# Reading a minibinder interface, mutation by mutation

The target is PrdX deacylase domain-containing protein 1.

Target sequence: MIAEDCKNVLKMVGGRKELMEYLENLGITSETVEHPAVFTVEAMMPYVGHLSGALSKNLFLKDKKKKRLWLFTALATREINLNDLAKKVGAGGGFRFADEAVMLEKLGVGQGCVTPLSLFNDSQQEVTFLLDASFVEDNHEKVNFHPMTNEATIGMKPEDFIKFVKATGHDPVIVHF

Starting minibinder: NNMSPEGYGAYADRRNRMLLSMLLAAIKILRELRAKEPSEEVDKAIEIVEDARDKVSLHFPGA

In silico complex, binder last:
Amino acid sequence: MIAEDCKNVLKMVGGRKELMEYLENLGITSETVEHPAVFTVEAMMPYVGHLSGALSKNLFLKDKKKKRLWLFTALATREINLNDLAKKVGAGGGFRFADEAVMLEKLGVGQGCVTPLSLFNDSQQEVTFLLDASFVEDNHEKVNFHPMTNEATIGMKPEDFIKFVKATGHDPVIVHF
Amino acid sequence: NNMSPEGYGAYADRRNRMLLSMLLAAIKILRELRAKEPSEEVDKAIEIVEDARDKVSLHFPGA
Repeated sequence: MIAEDCKNVLKMVGGRKELMEYLENLGITSETVEHPAVFTVEAMMPYVGHLSGALSKNLFLKDKKKKRLWLFTALATREINLNDLAKKVGAGGGFRFADEAVMLEKLGVGQGCVTPLSLFNDSQQEVTFLLDASFVEDNHEKVNFHPMTNEATIGMKPEDFIKFVKATGHDPVIVHF
Repeated sequence: NNMSPEGYGAYADRRNRMLLSMLLAAIKILRELRAKEPSEEVDKAIEIVEDARDKVSLHFPGA
């Protein structure tokens, strides 16, 4: 199956090493903090709460009705109502969190490690990227994300983050709160 | 026993990971039951447990 073979070659997923190479090839400078694995915002704060710039939380969602995939990046402190979000962005039927198997297949990350930086693995642009307006409108010095692992956090300039997102072939849908 | 913010964060992290793990296990069992014996009651049970899973997942910065 020639199409299947080409699809398998093109659908390689990379990890932290491949992400850092991708950022370097785009000329994006980042700053890294290593820490123990963190799974909740509360557990993360002692290690990263002093970092300059915005801290994030990242939700990998599916549209209940159309089964489309969505990644939403918000401020870590943002109060999120999934039904309200679905209405804002036109996700008919509402949202559910996507299964870990889909997360691994499409983004190359497991539970607790979802990050917008994993969009470099979505080479077919199957995931719609939603971005909290704060990340582009509030003049943060840096924006901070897990680099394919929840044992580290990397920060970059907001402009460089948008450059990265565009390079992956995604146009962020800006969500206002 | 740990009263520091770091200790509270670690406790909350363990609790929420345990809750998520329990909910995911329940969803798996219910989906298997639905595949064998479809019913409106199983569908409702799955939706209730999925709602709970989603509420816990909102506390995770990488869910």

All structures and outcomes here were predicted by a computer model, and none was confirmed by experiment.

## Trial 1: E6F

E6, in the binder's first helix, rested against target P46, and E6F replaced its acidic side chain with an aromatic one. On this prediction, the mutation made binding about as strong as before, so it was not kept.

F6 still lay against P46, and binder D13 gained a hydrogen bond to target T40. The proline contact apparently had little preference between glutamate and phenylalanine.

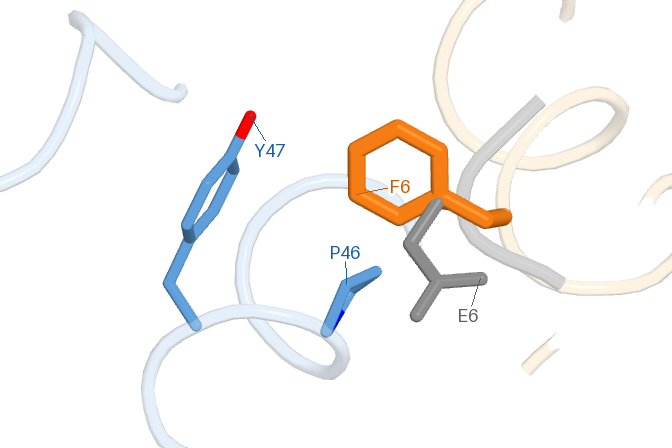
E6F beside target P46 and Y47, with the old side chain in gray, the new one in orange and target residues in blue. Throughout, dashed lines are the polar contacts of just the one model drawn; only those that persist from model to model count as bonds in the text.

## Trial 2: G62L

G62, in the binder's C-terminal loop, made backbone-to-backbone hydrogen bonds with target G112, C113 and V114. G62L gave it a bulky side chain. As I read the prediction, this was a loss for binding, and the glycine stayed.

L62 leaned on target Q111 and G112, but the hydrogen bonds were gone, and binder P61 lost its packing against target F39, T40 and V41. Having no side chain probably let glycine bring the backbones close enough to pair.

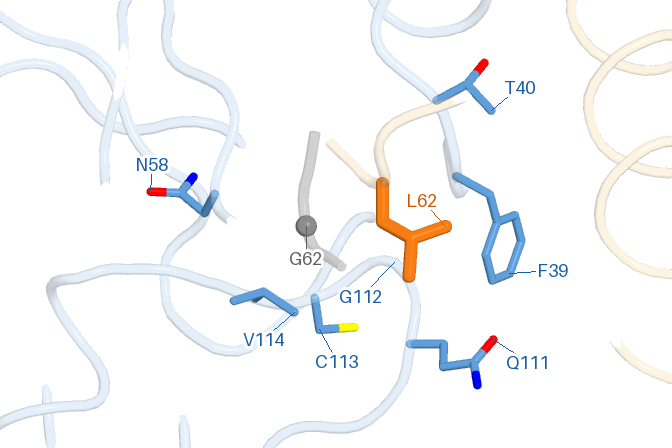
G62L with target F39, T40, N58 and the stretch from Q111 to V114.

## Trial 3: E47D

E47, in the binder's second helix, only grazed target R96. E47D shortened it while keeping the charge. Against the best design so far, still the starting one, the variant roughly tied on predicted affinity and was set aside.

D47 made a hydrogen bond to R96 through its backbone. Such a bond needs no particular side chain, which may be why length mattered little.

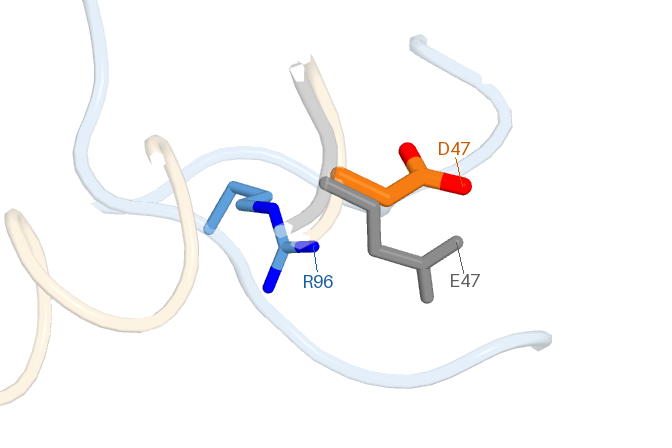
E47D next to target R96.

## Trial 4: D13Y

D13, in the binder's first helix, hydrogen-bonded to the backbone of target F39 and T40 and touched target F39 and A43. D13Y put a large aromatic residue there. What this did to predicted binding was weaken it, so D13 remained.

Y13 lay against F39 and T40 without the hydrogen bonds. Elsewhere, binder N16 came off T40, and binder P61 and A63 each lost a hydrogen bond, to target N58 and target F60 respectively. A carboxylate is a good partner for backbone NH groups, and ring packing was probably a poor substitute.

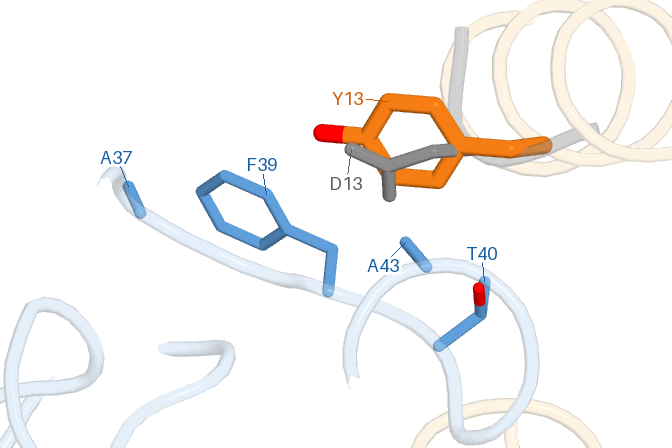
D13Y among target A37, F39, T40 and A43.

## Trial 5: R31N

R31, in the binder's first helix, formed a salt bridge with target D99 while sitting near the like charge of target K62. R31N made it shorter and neutral. The model suggested that this left affinity lower than before, and the mutation was dropped.

N31 had no lasting contact with the target. Binder R53 also lost its packing on target F97, although binder D13 gained a hydrogen bond to target T40. The salt bridge seems to have been worth more than any relief from repulsion.

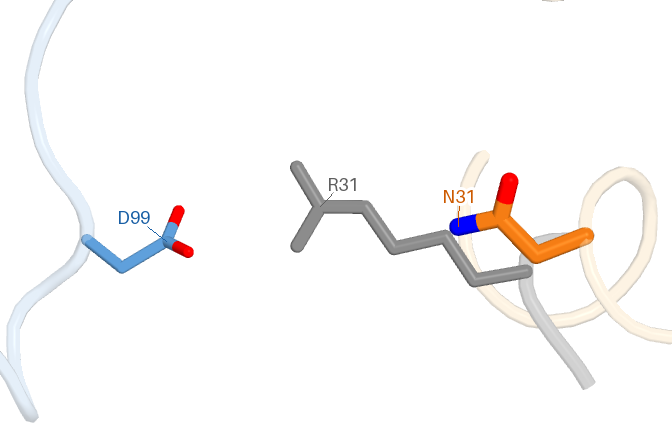
R31N with target D99.

## Trial 6: F60I

The binder's F60, in its C-terminal loop, sat against target F39 and T40. F60I exchanged the ring for a smaller, beta-branched side chain. On this prediction, the mutation made binding stronger, and the variant became the best design so far.

I60 only brushed target F39, T40, N58, Q111 and G112, so the contacts did not explain the gain. Possibly isoleucine fitted a crowded spot more easily, or its branching favored an extended backbone.

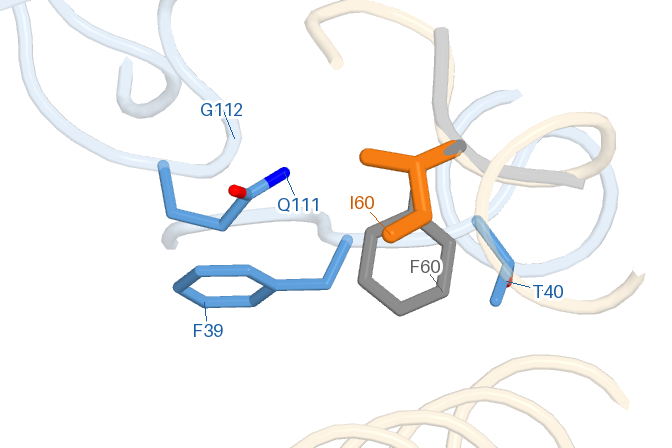
Binder mutation F60I with target F39, T40, Q111 and G112.

## Trial 7: S57T

S57, in the binder's second helix, touched target F97. S57T added a methyl group and kept the hydroxyl. The way I see it, this was a non-event for predicted binding, and the design carrying only F60I stayed in place.

T57 still touched F97. Binder I60 gained packing on target Q111 as binder L20 lost it, and binder R53 came away from F97. These small shifts may simply have balanced out.

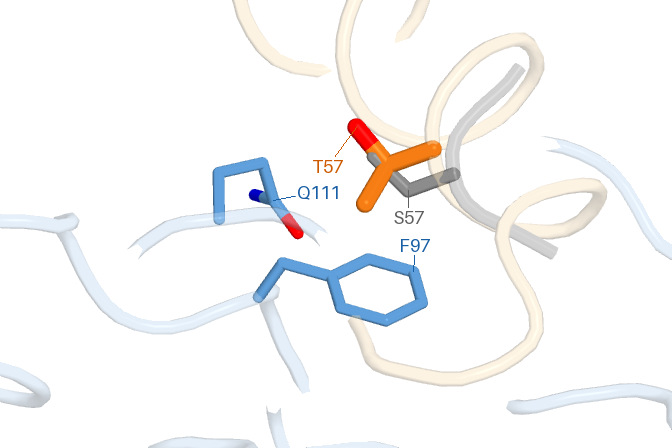
S57T near target F97 and Q111.

## Trial 8: D13A

D13A removed the binder carboxylate that bonded to the backbone of target F39 and T40, trimming a side chain that also touched target A43. Against the best design so far, the variant lost on predicted affinity and was discarded.

A13 hardly reached F39, T40 or A43, and a hydrogen bond from the backbone of binder E47 to target R96 disappeared. Since both a small and a large replacement did worse, the missing polar group was a likelier cause than size alone.

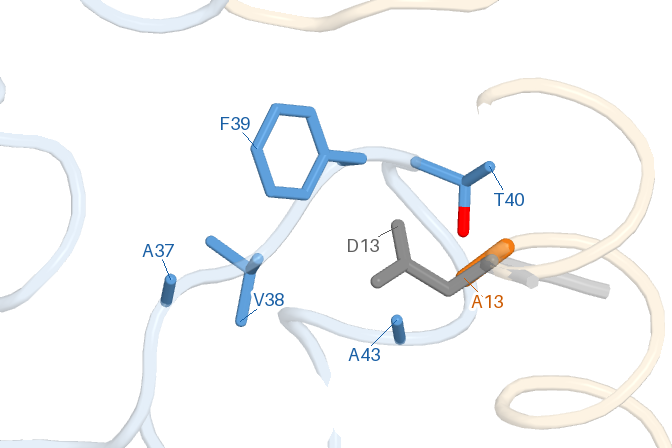
D13A with target A37, V38, F39, T40 and A43.

## Trial 9: L58K

L58, near the end of the binder's second helix, nestled against target I80, L82 and F97. L58K introduced a positive charge there. Its effect on modelled binding was to weaken it greatly, and leucine was retained.

The model could not place this variant on the target with confidence, so there were no new contacts to read. Those target residues form a hydrophobic patch, where burying a charged amine would probably be costly.

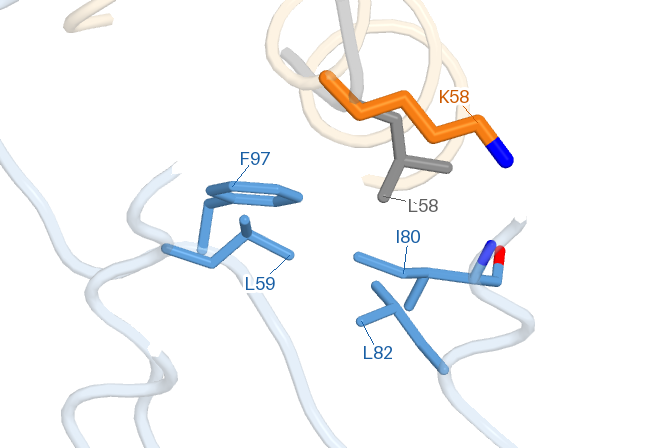
L58K laid onto the earlier design's pose, with target L59, I80, L82 and F97.

## Trial 10: D13E

D13E kept the charge of binder D13, the partner of the target backbone at F39 and T40, but lengthened it by a methylene. The model suggested that affinity ended up lower than before, so aspartate stayed.

E13 still bonded to the F39 backbone and touched target F39 and A43, but missed the T40 backbone. Binder E6 left target P46, and binder E47 traded its backbone hydrogen bond to target R96 for a salt bridge. Tyrosine, alanine and glutamate all lost the bond to T40, suggesting that the site needed a carboxylate at aspartate's reach.

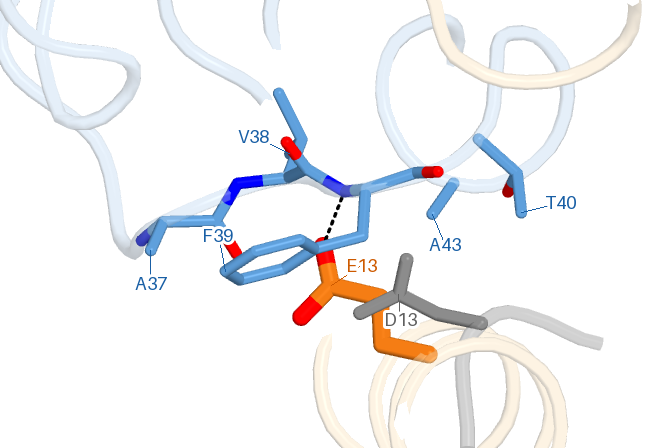
D13E beside target A37 through T40 and A43.

## Trial 11: A26L

A26, in the binder's first helix, had no stable contact with the target. A26L enlarged its hydrophobic side chain. On this prediction, binding was essentially no different, and the mutation was not adopted.

L26 did not engage the target either, so the added surface presumably had nothing to offer the interface.

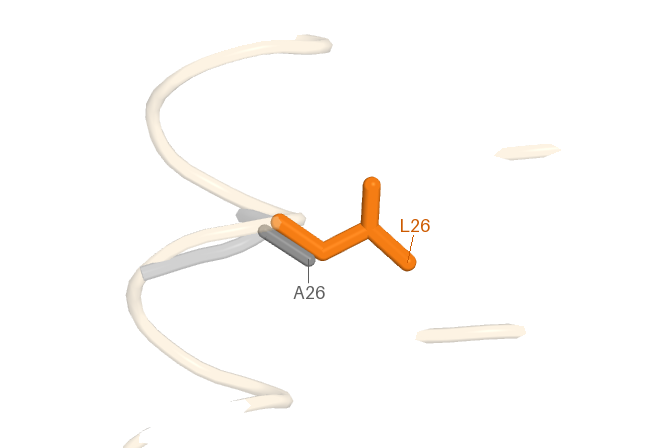
A26L, with no target residue near enough to be drawn.

## Trial 12: D54Y

D54, in the binder's second helix, made a salt bridge with target R96 and a hydrogen bond to the backbone of target F97, and lay against these residues and target L82. D54Y substituted a neutral aromatic side chain. I read the result as a large loss for predicted binding, and D54 was kept.

No reliable bound arrangement emerged. Tyrosine could not form the salt bridge, and its ring may also have crowded a closely fitted site.

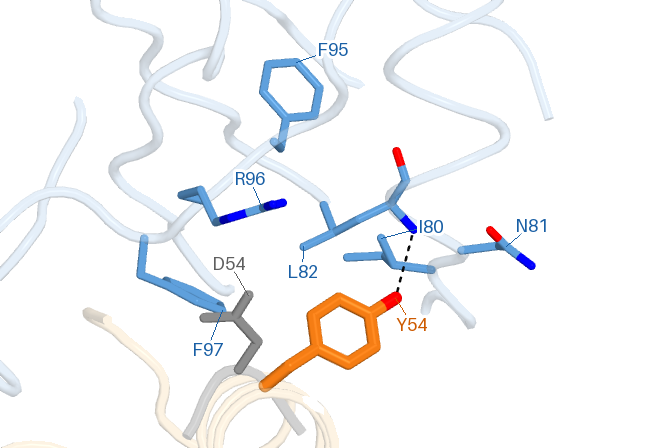
D54Y with target I80, N81, L82, F95, R96 and F97.

## Trial 13: R53W

R53, in the binder's second helix, rested on target F97 close to the like charge of target R96. R53W swapped it for a broad, uncharged ring system. Against the best design so far, the variant lost heavily on predicted affinity and was rejected.

Its placement was too uncertain for contacts to be assigned. Arginine can bend to lie along an aromatic ring, whereas the stiffer tryptophan may not have fitted.

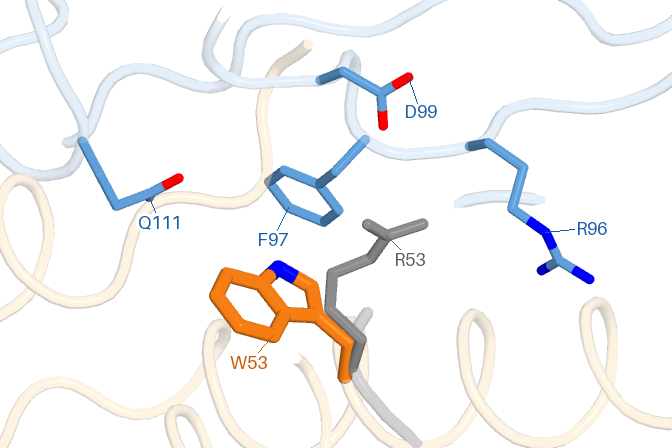
R53W laid onto the earlier design's pose, with target R96, F97, D99 and Q111.

## Trial 14: S57R

S57R replaced the small binder serine touching target F97 with a long, positive side chain. What this did to computed binding was leave it about as it was, so serine remained.

R57 kept the F97 contact and hydrogen-bonded to target Q111 and the backbone of target A98. Binder R53 exchanged its packing on F97 for a bond to that residue's backbone and a salt bridge with target D99. Among other shifts, binder E47 lost its hydrogen bond to target R96. The new polar contacts brought no clear benefit, perhaps because they only repaid the cost of shedding water and ordering flexible side chains.

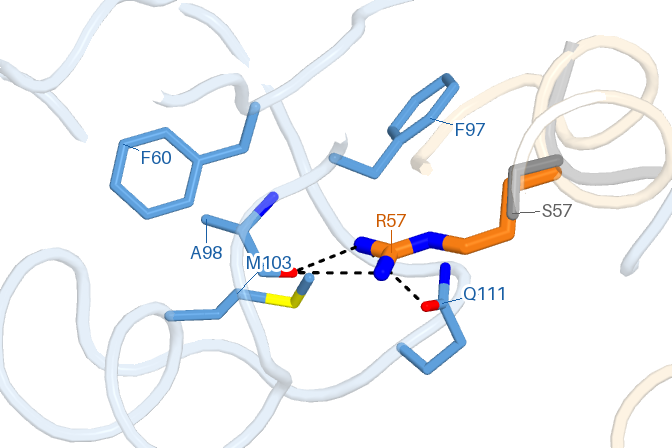
S57R among target residues F60, F97, A98, M103 and Q111.

## Trial 15: P61V

P61, in the binder's C-terminal loop, touched target F39, T40, V41 and M44, and its backbone hydrogen-bonded to target N58. P61V replaced the ring with a branched side chain. The model suggested that this left affinity higher than before, and F60I+P61V became the best design so far.

V61 still packed against T40, V41 and M44 and paired with the N58 backbone, and it now paired with the F39 backbone too. Proline has no backbone NH to donate. Valine probably helped by supplying one while preserving most of the nonpolar contact.

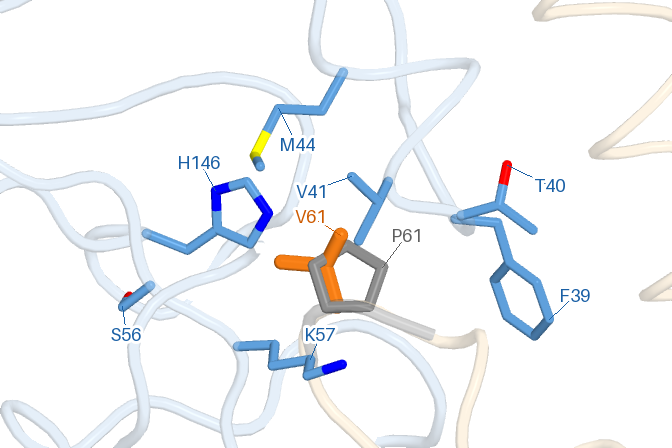
P61V with target F39, T40, V41, M44, S56, K57 and H146.

## Trial 16: D54M

D54M put a flexible, nonpolar side chain in place of the binder aspartate that engaged target R96 and the backbone of target F97. On this prediction, the mutation made binding far weaker, and it was not carried forward.

The model found no dependable way to seat the variant. Methionine is slimmer and more adaptable than tyrosine, yet both did badly, which pointed to loss of the carboxylate as the shared cause.

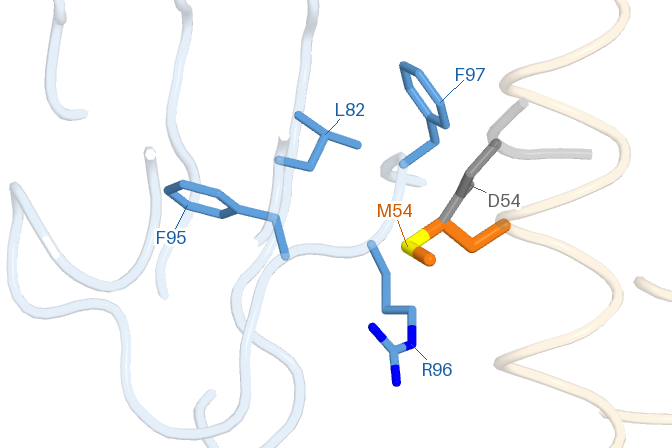
D54M beside target L82, F95, R96 and F97.

## Trial 17: H59E

H59, at the end of the binder's second helix, made a backbone-to-backbone hydrogen bond with target V41. H59E gave it an acidic side chain. To my eye, the prediction showed a loss for binding, and histidine stayed.

E59 lost that bond and only skimmed target F39 and T40. Binder D13, N16 and R53 lost packing on target A43, T40 and F97 respectively, although binder E47, V61 and G62 gained contacts. The side chain may have shifted how the binder sat, a reminder that even a backbone bond can depend on residue identity.

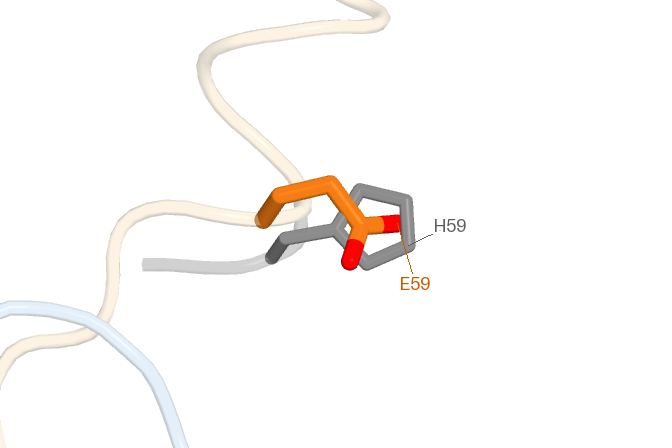
H59E, with no target residue close enough to be shown.

## Trial 18: I60V

In the best design so far, binder I60 now rested on target F39. I60V shortened it by a carbon while keeping the beta branch. Against that design, the variant about tied on predicted affinity, so isoleucine was retained.

V60 kept the F39 contact, while binder L20 lost its packing on target Q111. The tie was consistent with this position favoring a compact, branched side chain over the original phenylalanine.

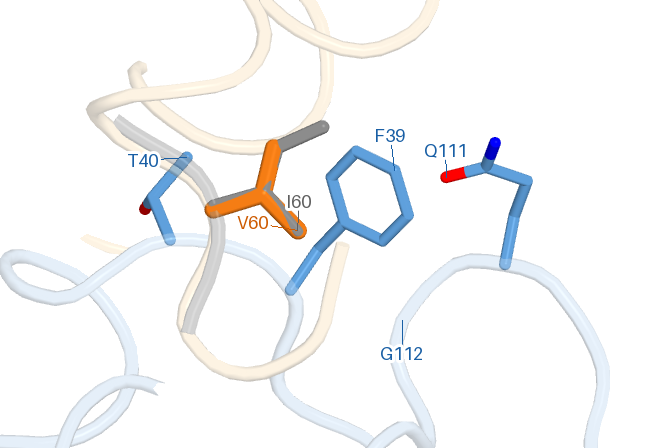
I60V with target F39, T40, Q111 and G112.

## The final design

The overall best design was F60I+P61V. It was predicted to bind far better than the starting design, and its interface was modelled with confidence.

Final sequence: NNMSPEGYGAYADRRNRMLLSMLLAAIKILRELRAKEPSEEVDKAIEIVEDARDKVSLHIVGA

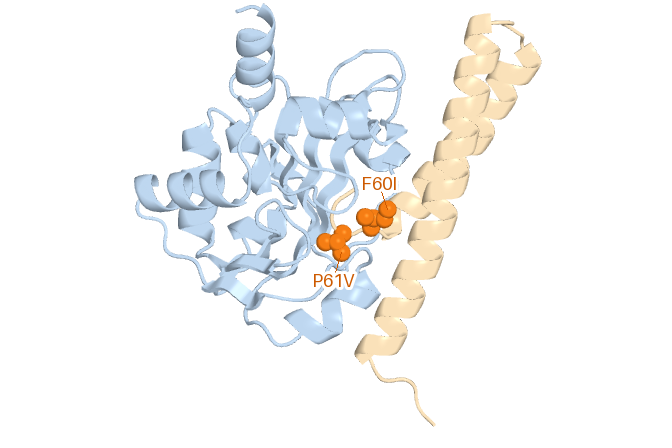
The whole final complex, with the target in pale blue, the binder in pale orange and the side chains changed by F60I+P61V as orange spheres.

## What this target wants from a binder

The predictions favor a C-terminal segment that pairs its backbone with the target's. In the final design, binder H59 bonded to target V41, binder V61 to target F39 and N58, binder G62 to target G112 through V114, and binder A63 to target N58 and F60. The preferred residues were histidine over glutamate at 59, isoleucine or valine at 60, valine over proline at 61, and glycine over leucine at 62.

On the binder's helices, the predictions favor aspartate at 54 for target R96 and the F97 backbone, leucine at 58 for the hydrophobic patch of target I80, L82 and F97, and arginine over tryptophan at 53. The largest predicted losses came at these positions. They also favor aspartate specifically at 13, facing the target backbone at F39 and T40, and a long, positive side chain at 31 to reach target D99.

The changes to avoid, on these predictions, are removing either key carboxylate, lengthening the one at 13, putting charge into the hydrophobic patch, and adding bulk at 53 or 62. The substitutions tried at binder positions 6, 26, 47 and 57 made little predicted difference, even when they added contacts.